The surface this binder covers on a bacterial carbonic anhydrase is built mostly from helices, with an adjoining strand and the end of the chain. Nonpolar side chains lie among charged and polar ones, and the binder, an 84-residue miniprotein, lays its sheet and loops across them.

Target sequence: MDKNNQDQIQAVINKLQKGNQDFVTTEKNNGDVSQMVRIKNVQAGQKPDAVVVTCSDSRVPPEHIFSAGIGELFVIRTAGNVIGDFELGSIEYAVGHLGTSLVLVMGHNHCGAVASAMEGHGHGYIKAILEEIQPAIAGEENVGKCENLNIDNSIKRILQSETINRLIREGTVKVLGAKYNLESGTVEFFG

Starting binder sequence: EKKKLEVFIDGQFVDVEAEEVPGLKSYVKVFAKYVKGDWELVAAEAMPDENDPDIIWLSGIFENKDGKQIALLIRVSDDDDDDN

Modelled complex:
């Protein structure tokens, strides 16, 4: 049973990597958006391959990046790919109720939220985002390294869930970091 | 006193023996137990747990000469089974 879970998780990772490769090489999303897929998802319910937590940045569209069709990804987006209670609850729903086996925290280069957190400026509700990022990057001056530390901070937030910890230790869920490059279109998986 | 370490690397927890915990604050020392090769620590931070003030998270980013990166998280807590 656990061996089958590990093989299934690896197949999801390979599919995402292939989908990203196709996105880069074809410069379009060939994911299935047909009426047939829409009807199938209504009848069977959603069964996404992966949860993708990523930035709300308009240049970072996860379905395009991974060549994903309707129903293939459970997508969560916030400025700076930060995770609060609503995001964590959404992840728990996907892994617990939908049986999703992979959670991917995907940051990106040229992240405006990370840059703003490094500068220390923020007002209103933006300040909550910057305050989430700032402790994770406090001693670092390189924006690329700060972007990576922020990905790691969001993984830390996921690991604060007792439910998700149990599923990881059982081998039914895997949580990975990744970084999307805006120029090349490639996703580098951490690991 | 011993500290309990829970090392998270490559999407999985790996167990660490409790007697390896006291005084171990070096990301490089912990990382080298689980990953072989020429890796350099390029970013690191320590953060408290948002829910449990007795838990500390150590974050580390390692990079090899090809530019590949590995993220390391270590959850550090008190080990109540200390018999010293």
């Amino acid at each position: 049973m656990d061996k089958n879970n590990q093989d299934q998780i690896q197949a999801v990772i390979n599919k995402l990597q292939k989908g990203n490769q196709d996105f880069v090489t074809t410069e379009k999303n060939n994911g299935d958006v047909s009426q047939m897929v829409r009807i199938k998802n209504v009848q069977a319910g959603q069964k996404p391959d992966a949860v993708v937590v990523t930035c709300s940045d308009s240049r970072v569209p996860p379905e395009h990046i991974f060549s994903a069709g309707i129903g293939e990804l459970f997508v969560i987006r916030t400025a700076g790919n930060v995770i609060g209670d609503f995001e964590l609850g959404s992840i728990e729903y996907a892994v617990g109720h939908l049986g999703t086996s992979l959670v991917l925290v995907m940051g990106h280069n040229h992240c405006g939220a990370v840059a703003s957190a490094m500068e220390g400026h923020g007002h209103g509700y933006i300040k909550a985002i910057l305050e989430e990022i700032q402790p994770a990057i406090a001693g670092e001056e390189n924006v690329g390294k700060c972007e990576n530390l922020n990905i790691d901070n969001s993984i830390k937030r996921i690991l604060q869930s007792e439910t998700i910890n149990r599923l990881i230790r059982e081998g039914t869920v895997k949580v990975l970091g990744a970084k999307y490059n805006l120029e090349s279109g490639t996703v580098e998986f951490f690991g | 006193e011993k500290k309990k370490l829970e090392v998270f690397i490559d999407g999985q927890f790996v167990d660490v023996e409790a007697e390896e915990v006291p005084g171990l604050k070096s990301y490089v020392k912990v990382f080298a137990k689980y990953v072989k090769g020429d890796w350099e620590l390029v970013a690191a931070e320590a953060m408290p747990d948002e829910n449990d003030p007795d838990i500390i998270w150590l974050s580390g980013i390692f990079e090899n000469k090809d530019g590949k990166q590995i993220a390391l998280l270590i959850r550090v807590s008190d080990d109540d089974d200390d018999d010293n």

The structures and binding effects described here all come from prediction rather than experiment. Each mutant carries one or more swaps in the binder and is compared with the incumbent, the best design up to that point.

The first mutant is S59→D, and the modelled interface deteriorates sharply. S59, on the binder's fourth strand, lies against target D152 and hydrogen-bonds to it. Aspartate would set one negative charge beside another, which probably explains why the mutant cannot be placed reliably on the target.

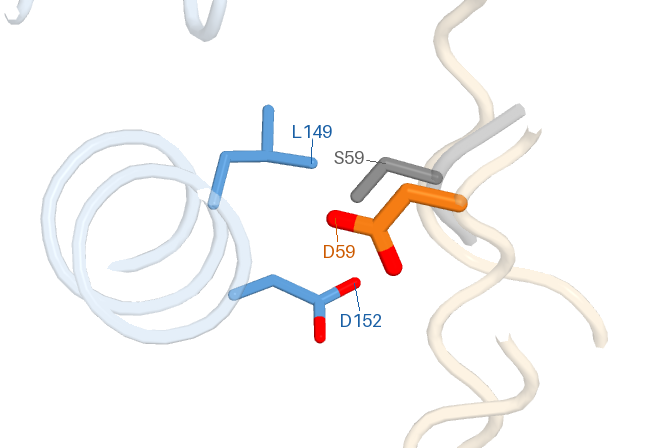
S59→D near target L149 and D152, with the old side chain gray, the new one orange and target residues blue. These views use one predicted model apiece and draw its polar contacts as dashes; the description keeps to bonds found in a majority of the models.

With E45→Q, on the third strand, the modelled interface improves. The glutamate touches target A136 and A138 and hydrogen-bonds to the backbone of G139. Glutamine stays against A136 and bonds to the backbone of A138 instead. An uncharged amide, able to donate as well as accept hydrogen bonds, may suit this exposed backbone better. The mutant becomes the incumbent.

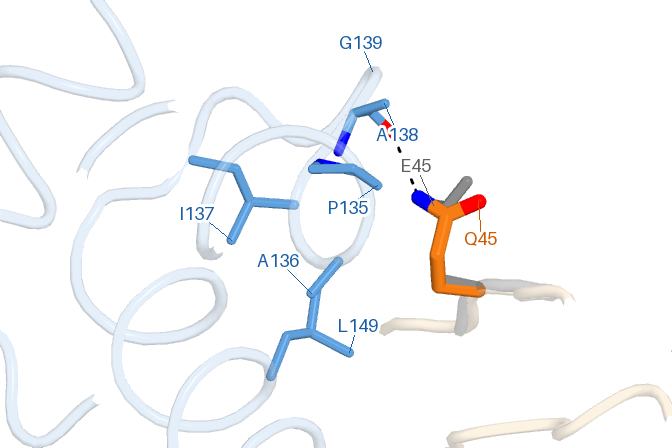
E45→Q beside target A136, A138 and G139.

Combining F8→Y, F13→R and L72→S makes the modelled interface much worse, leaving no trustworthy placement. Binder F8 and F13, on the first two strands, cover a patch that includes target I155, L159 and R169, while L72 only grazes target D152. An arginine at 13 would lose the aromatic contact and face R169, a plausible cause that this mutant cannot isolate.

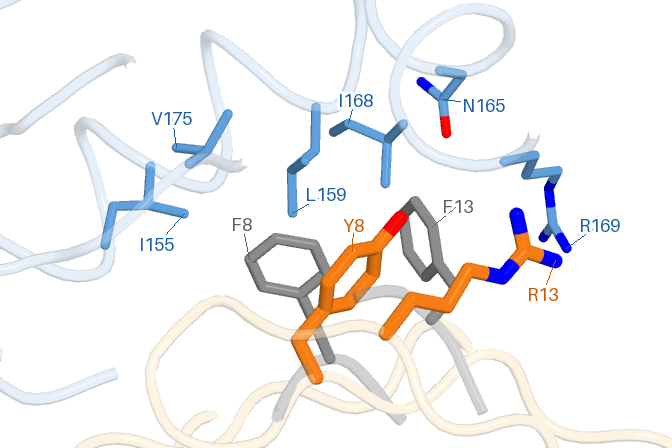
F8→Y and F13→R with target I155, L159, I168 and R169.

D15→W brings a steep deterioration in the modelled interface. The binder's loop aspartate forms a salt bridge with target R169, which a bulky, neutral tryptophan cannot reproduce. Either the lost charge or the added size may be why the binder's position becomes uncertain.

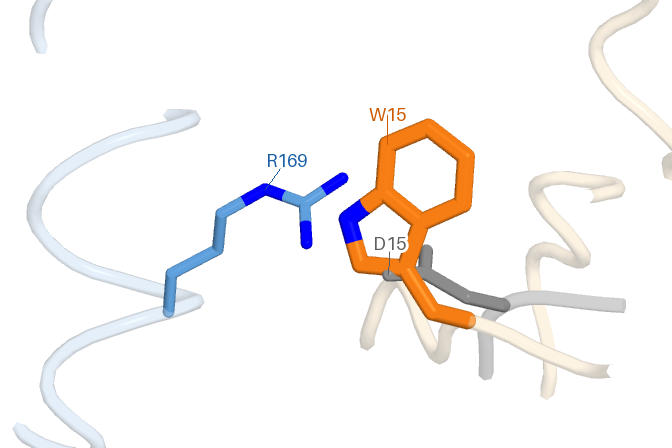
D15→W next to target R169.

After Q12→E, the modelled interface again deteriorates greatly, and no dependable complex emerges. In the incumbent, this second-strand glutamine touches target M1 and hydrogen-bonds to target Q6. Glutamate keeps the shape but cannot donate a hydrogen bond, though such modest contacts hardly explain so large an effect.

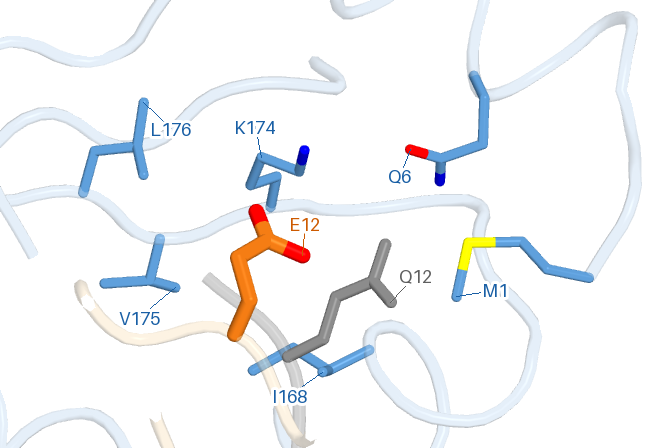
Q12→E with target M1, Q6 and K174.

The next mutant joins E6→Q, P48→F and E50→D, and its modelled interface is far poorer, with the binder's placement unresolved. The first swap removes a salt bridge to target R169, and the second enlarges a residue that only brushes target K156. The third shortens a loop side chain that reaches target K156, R157 and Q160. Any of them could contribute.

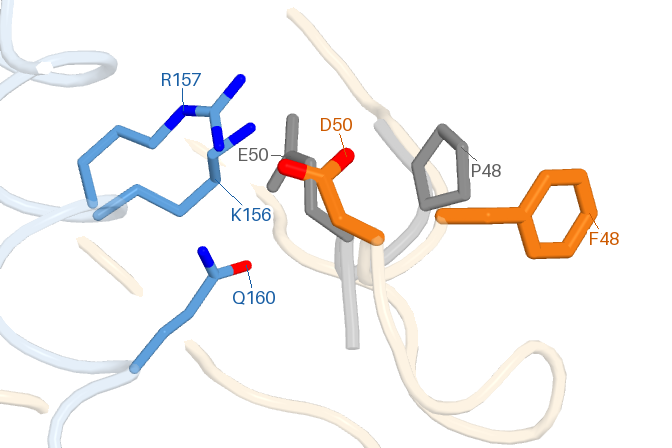
E50→D and P48→F facing target K156, R157 and Q160.

Together, I9→A, E50→K and R75→E cause a severe deterioration of the modelled interface, with no credible docking. Binder I9 has little target contact, but lysine at 50 would confront the positive K156 and R157 of the target. Glutamate at 75 could not donate the arginine's hydrogen bond to the backbone of target L159. Both charge reversals are suspects.

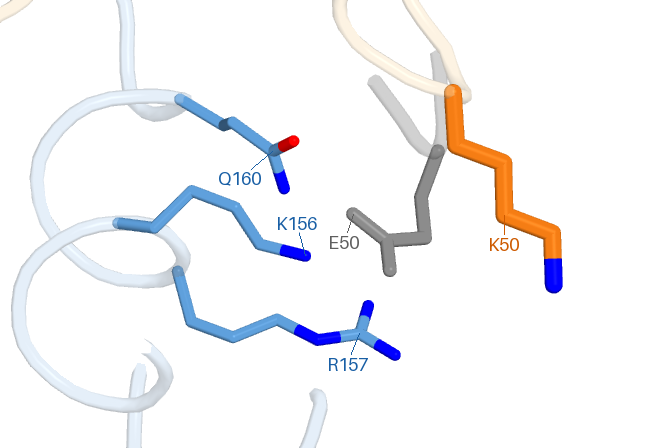
E50→K facing target K156, R157 and Q160.

Under L73→D alone, the modelled interface deteriorates drastically. The fifth-strand leucine nestles against target D152, I155 and K156. Aspartate would put a charge beside nonpolar I155 and negative D152, a likely reason that the mutant finds no well-defined position.

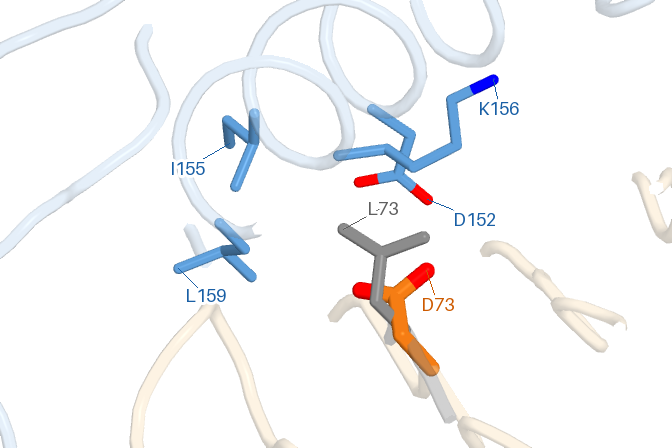
L73→D among target D152, I155, K156 and L159.

For D15→S, D49→M and I61→L, the modelled interface is much weaker and the arrangement of the complex doubtful. Serine gives up the salt bridge to target R169, methionine replaces a loop residue resting on target Q160, and leucine reshapes a contact with target N148 and L149. Losing D15 fits the earlier tryptophan result, but the effects cannot be separated.

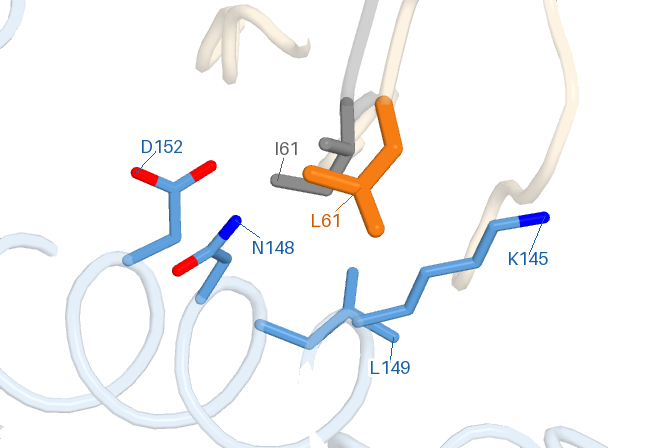
I61→L near target N148, L149 and D152.

A mutant with F31→L, E50→N and A71→N improves the modelled interface. Binder position 31, in a helix, makes no lasting target contact. Asparagine at 50 gives up the salt bridges to target K156 and R157 but hydrogen-bonds to K156 and Q160, and it removes a negative charge near target E132. On the fifth strand, N71 keeps the alanine's contact with target F190 and adds hydrogen bonds to D152 and the backbone of G191. Neutral amides seem to suit these mixed charges, although no swap earns the credit alone. All three are carried forward.

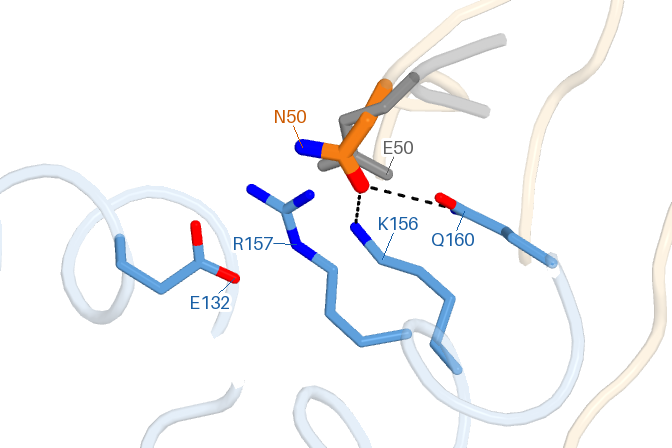
E50→N among target E132, K156, R157 and Q160.

F8→Y, L24→K and N51→D leave the modelled interface essentially unchanged. Tyrosine keeps the ring contacts with target I155, L159 and I168 and hydrogen-bonds to the backbone of V175. In the binder's loop, D51 gains a salt bridge to target R157, while helical position 24 stays clear of the target. The new bonds yield no net gain, so the incumbent stands.

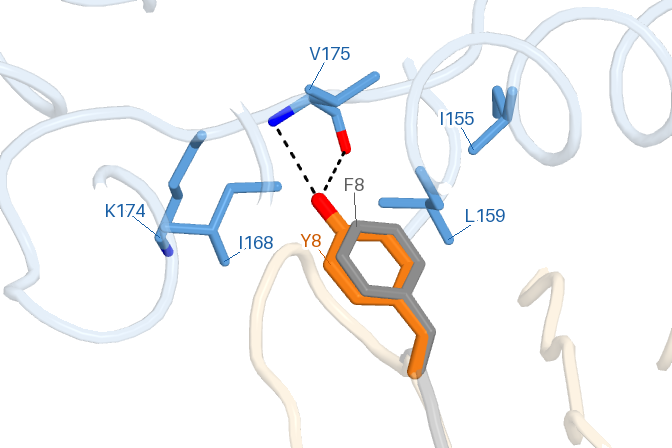
F8→Y against target I155, L159, I168 and V175.

Q45→Y makes the modelled interface deteriorate markedly. Tyrosine reaches target E140 and L149 but abandons the glutamine's contacts with A136 and the A138 backbone. Nearby, binder A43 loses touch with target K145 and L149. The ring may be too large to let this strand sit close.

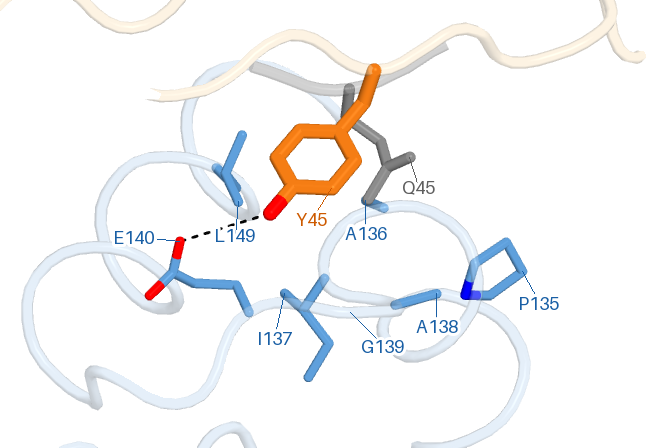
Q45→Y with target A136, A138, E140 and L149.

With F13→A, Q69→M and L73→A, the modelled interface suffers heavily and no reliable placement remains. The alanines strip away side chains that cover target I168, R169, I155 and K156. Methionine at 69, on the fifth strand, cannot replace the glutamine's hydrogen bond to target N148. Lost nonpolar contact is a reasonable explanation, but it is not tested separately.

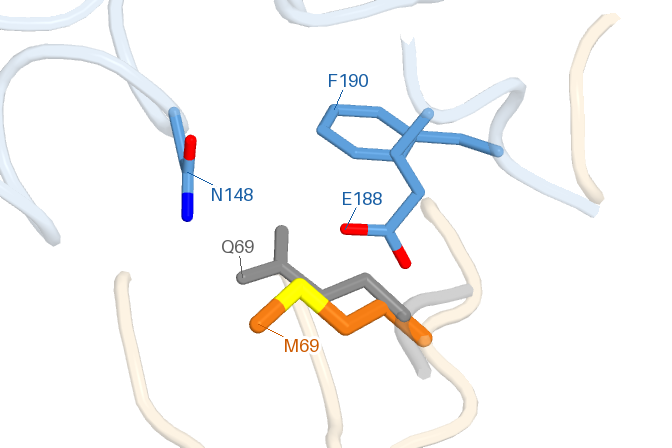
Q69→M near target N148, E188 and F190.

When F8→Y and N51→D are combined with I70→R, the modelled interface improves. Y8 again bonds to the backbone of target V175, and D51 again pairs with target R157. Binder N50 gains a hydrogen bond to target E132, while N71 loses its backbone bond to G191. On the fifth strand, R70 touches target G191 just as isoleucine does, so its contacts do not explain the gain. The earlier mutant with Y8 and D51 also carried K24, so either R70 helps or K24 masked a benefit. This design takes over as the incumbent.

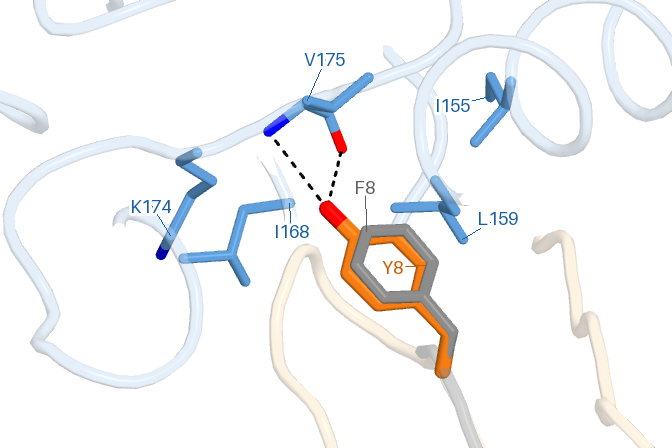
F8→Y beside target I155, L159, I168 and the backbone of V175.

A44→S makes no appreciable difference to the modelled interface. Both side chains at this third-strand position merely skim target L149, and the added hydroxyl finds no partner on the target. The swap is not kept.

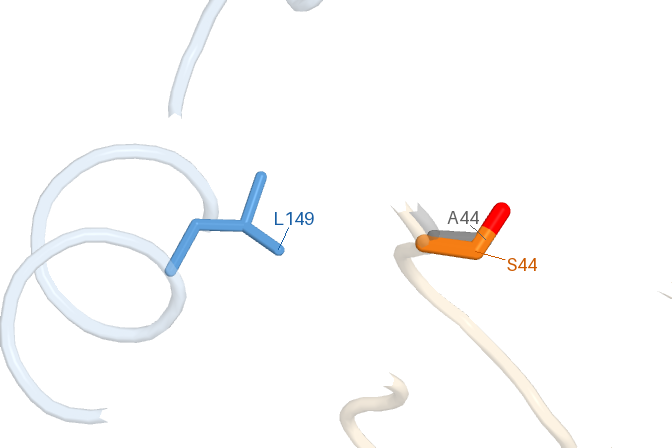
A44→S near target L149.

The modelled interface also holds level with V42→W, A44→I and I61→L. On the third strand, W42 retains the backbone hydrogen bond to target K145 and lays its ring against K145 and N148, while I44 makes no persistent contact. L61 still meets target N148 and L149 but no longer D152. Gains and losses may cancel, and the incumbent remains.

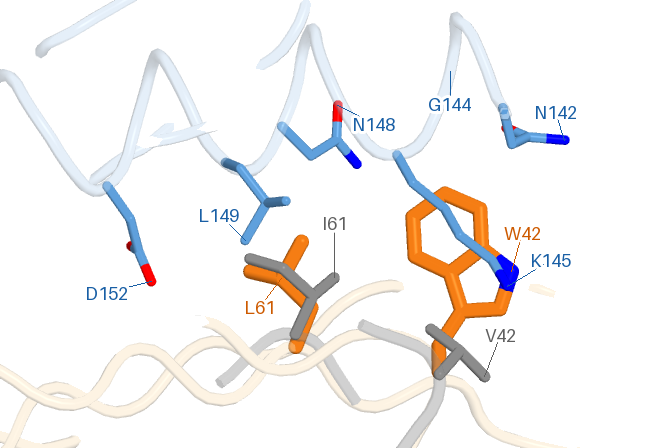
I61→L and V42→W with target K145, N148, L149 and D152.

G11→E, R70→S and L73→V together produce a large deterioration in the modelled interface. E11, in a binder loop, gains a salt bridge to target K174, but S70 scarcely reaches target G191. The shorter V73 trades target K156 for L159, and binder Y8 loses contact with target I155. A looser fit around I155 could outweigh the new bridge, though the cause is not isolated.

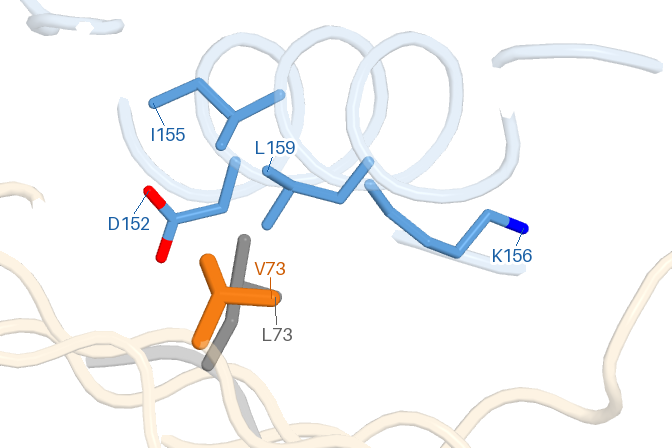
L73→V among target D152, I155, K156 and L159.

The best design overall carries F8→Y, F31→L, E45→Q, E50→N, N51→D, I70→R and A71→N. Its interface is predicted with confidence and is far better in the model than that of the starting binder.

Final binder sequence: EKKKLEVYIDGQFVDVEAEEVPGLKSYVKVLAKYVKGDWELVAAQAMPDNDDPDIIWLSGIFENKDGKQRNLLIRVSDDDDDDN

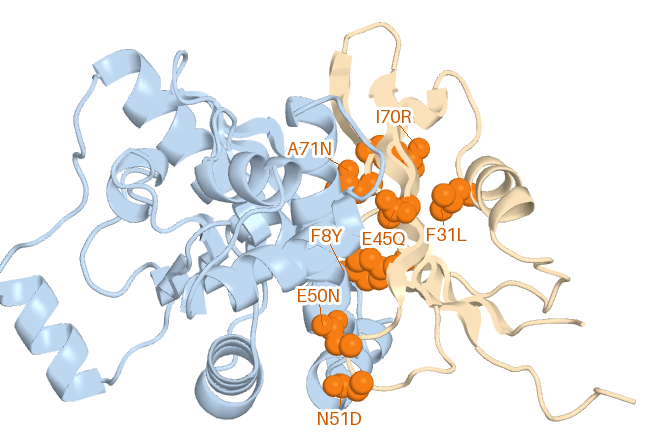
The final complex, with the target pale blue, the binder pale orange and side chains that differ from the start as orange spheres.

The predictions favor a binder that covers target I155, L159 and I168 with large, mostly nonpolar side chains, supplied here by Y8, F13, W57 and L73. Every mutant that replaces binder F13 or L73 fares much worse, although only L73→D is tested alone. Around target D152, they favor neutral hydrogen-bonding groups such as binder S59 and N71, and disfavor acids at 59 or 73.

At the edges, the predictions prefer glutamine to glutamate or tyrosine at binder position 45, against the backbone of target A136 and A138. They also support keeping binder Q12 and D15. With less certainty, since the evidence comes from combined swaps, they favor an amide at 50 between the target's opposite charges, an acid at 51 for target R157, and an acid at 6 for target R169. Binder positions 42, 44 and 61 appear more tolerant. The changes to avoid are those that bring like charges together, thin the nonpolar cover or crowd a close polar contact with a bulky ring.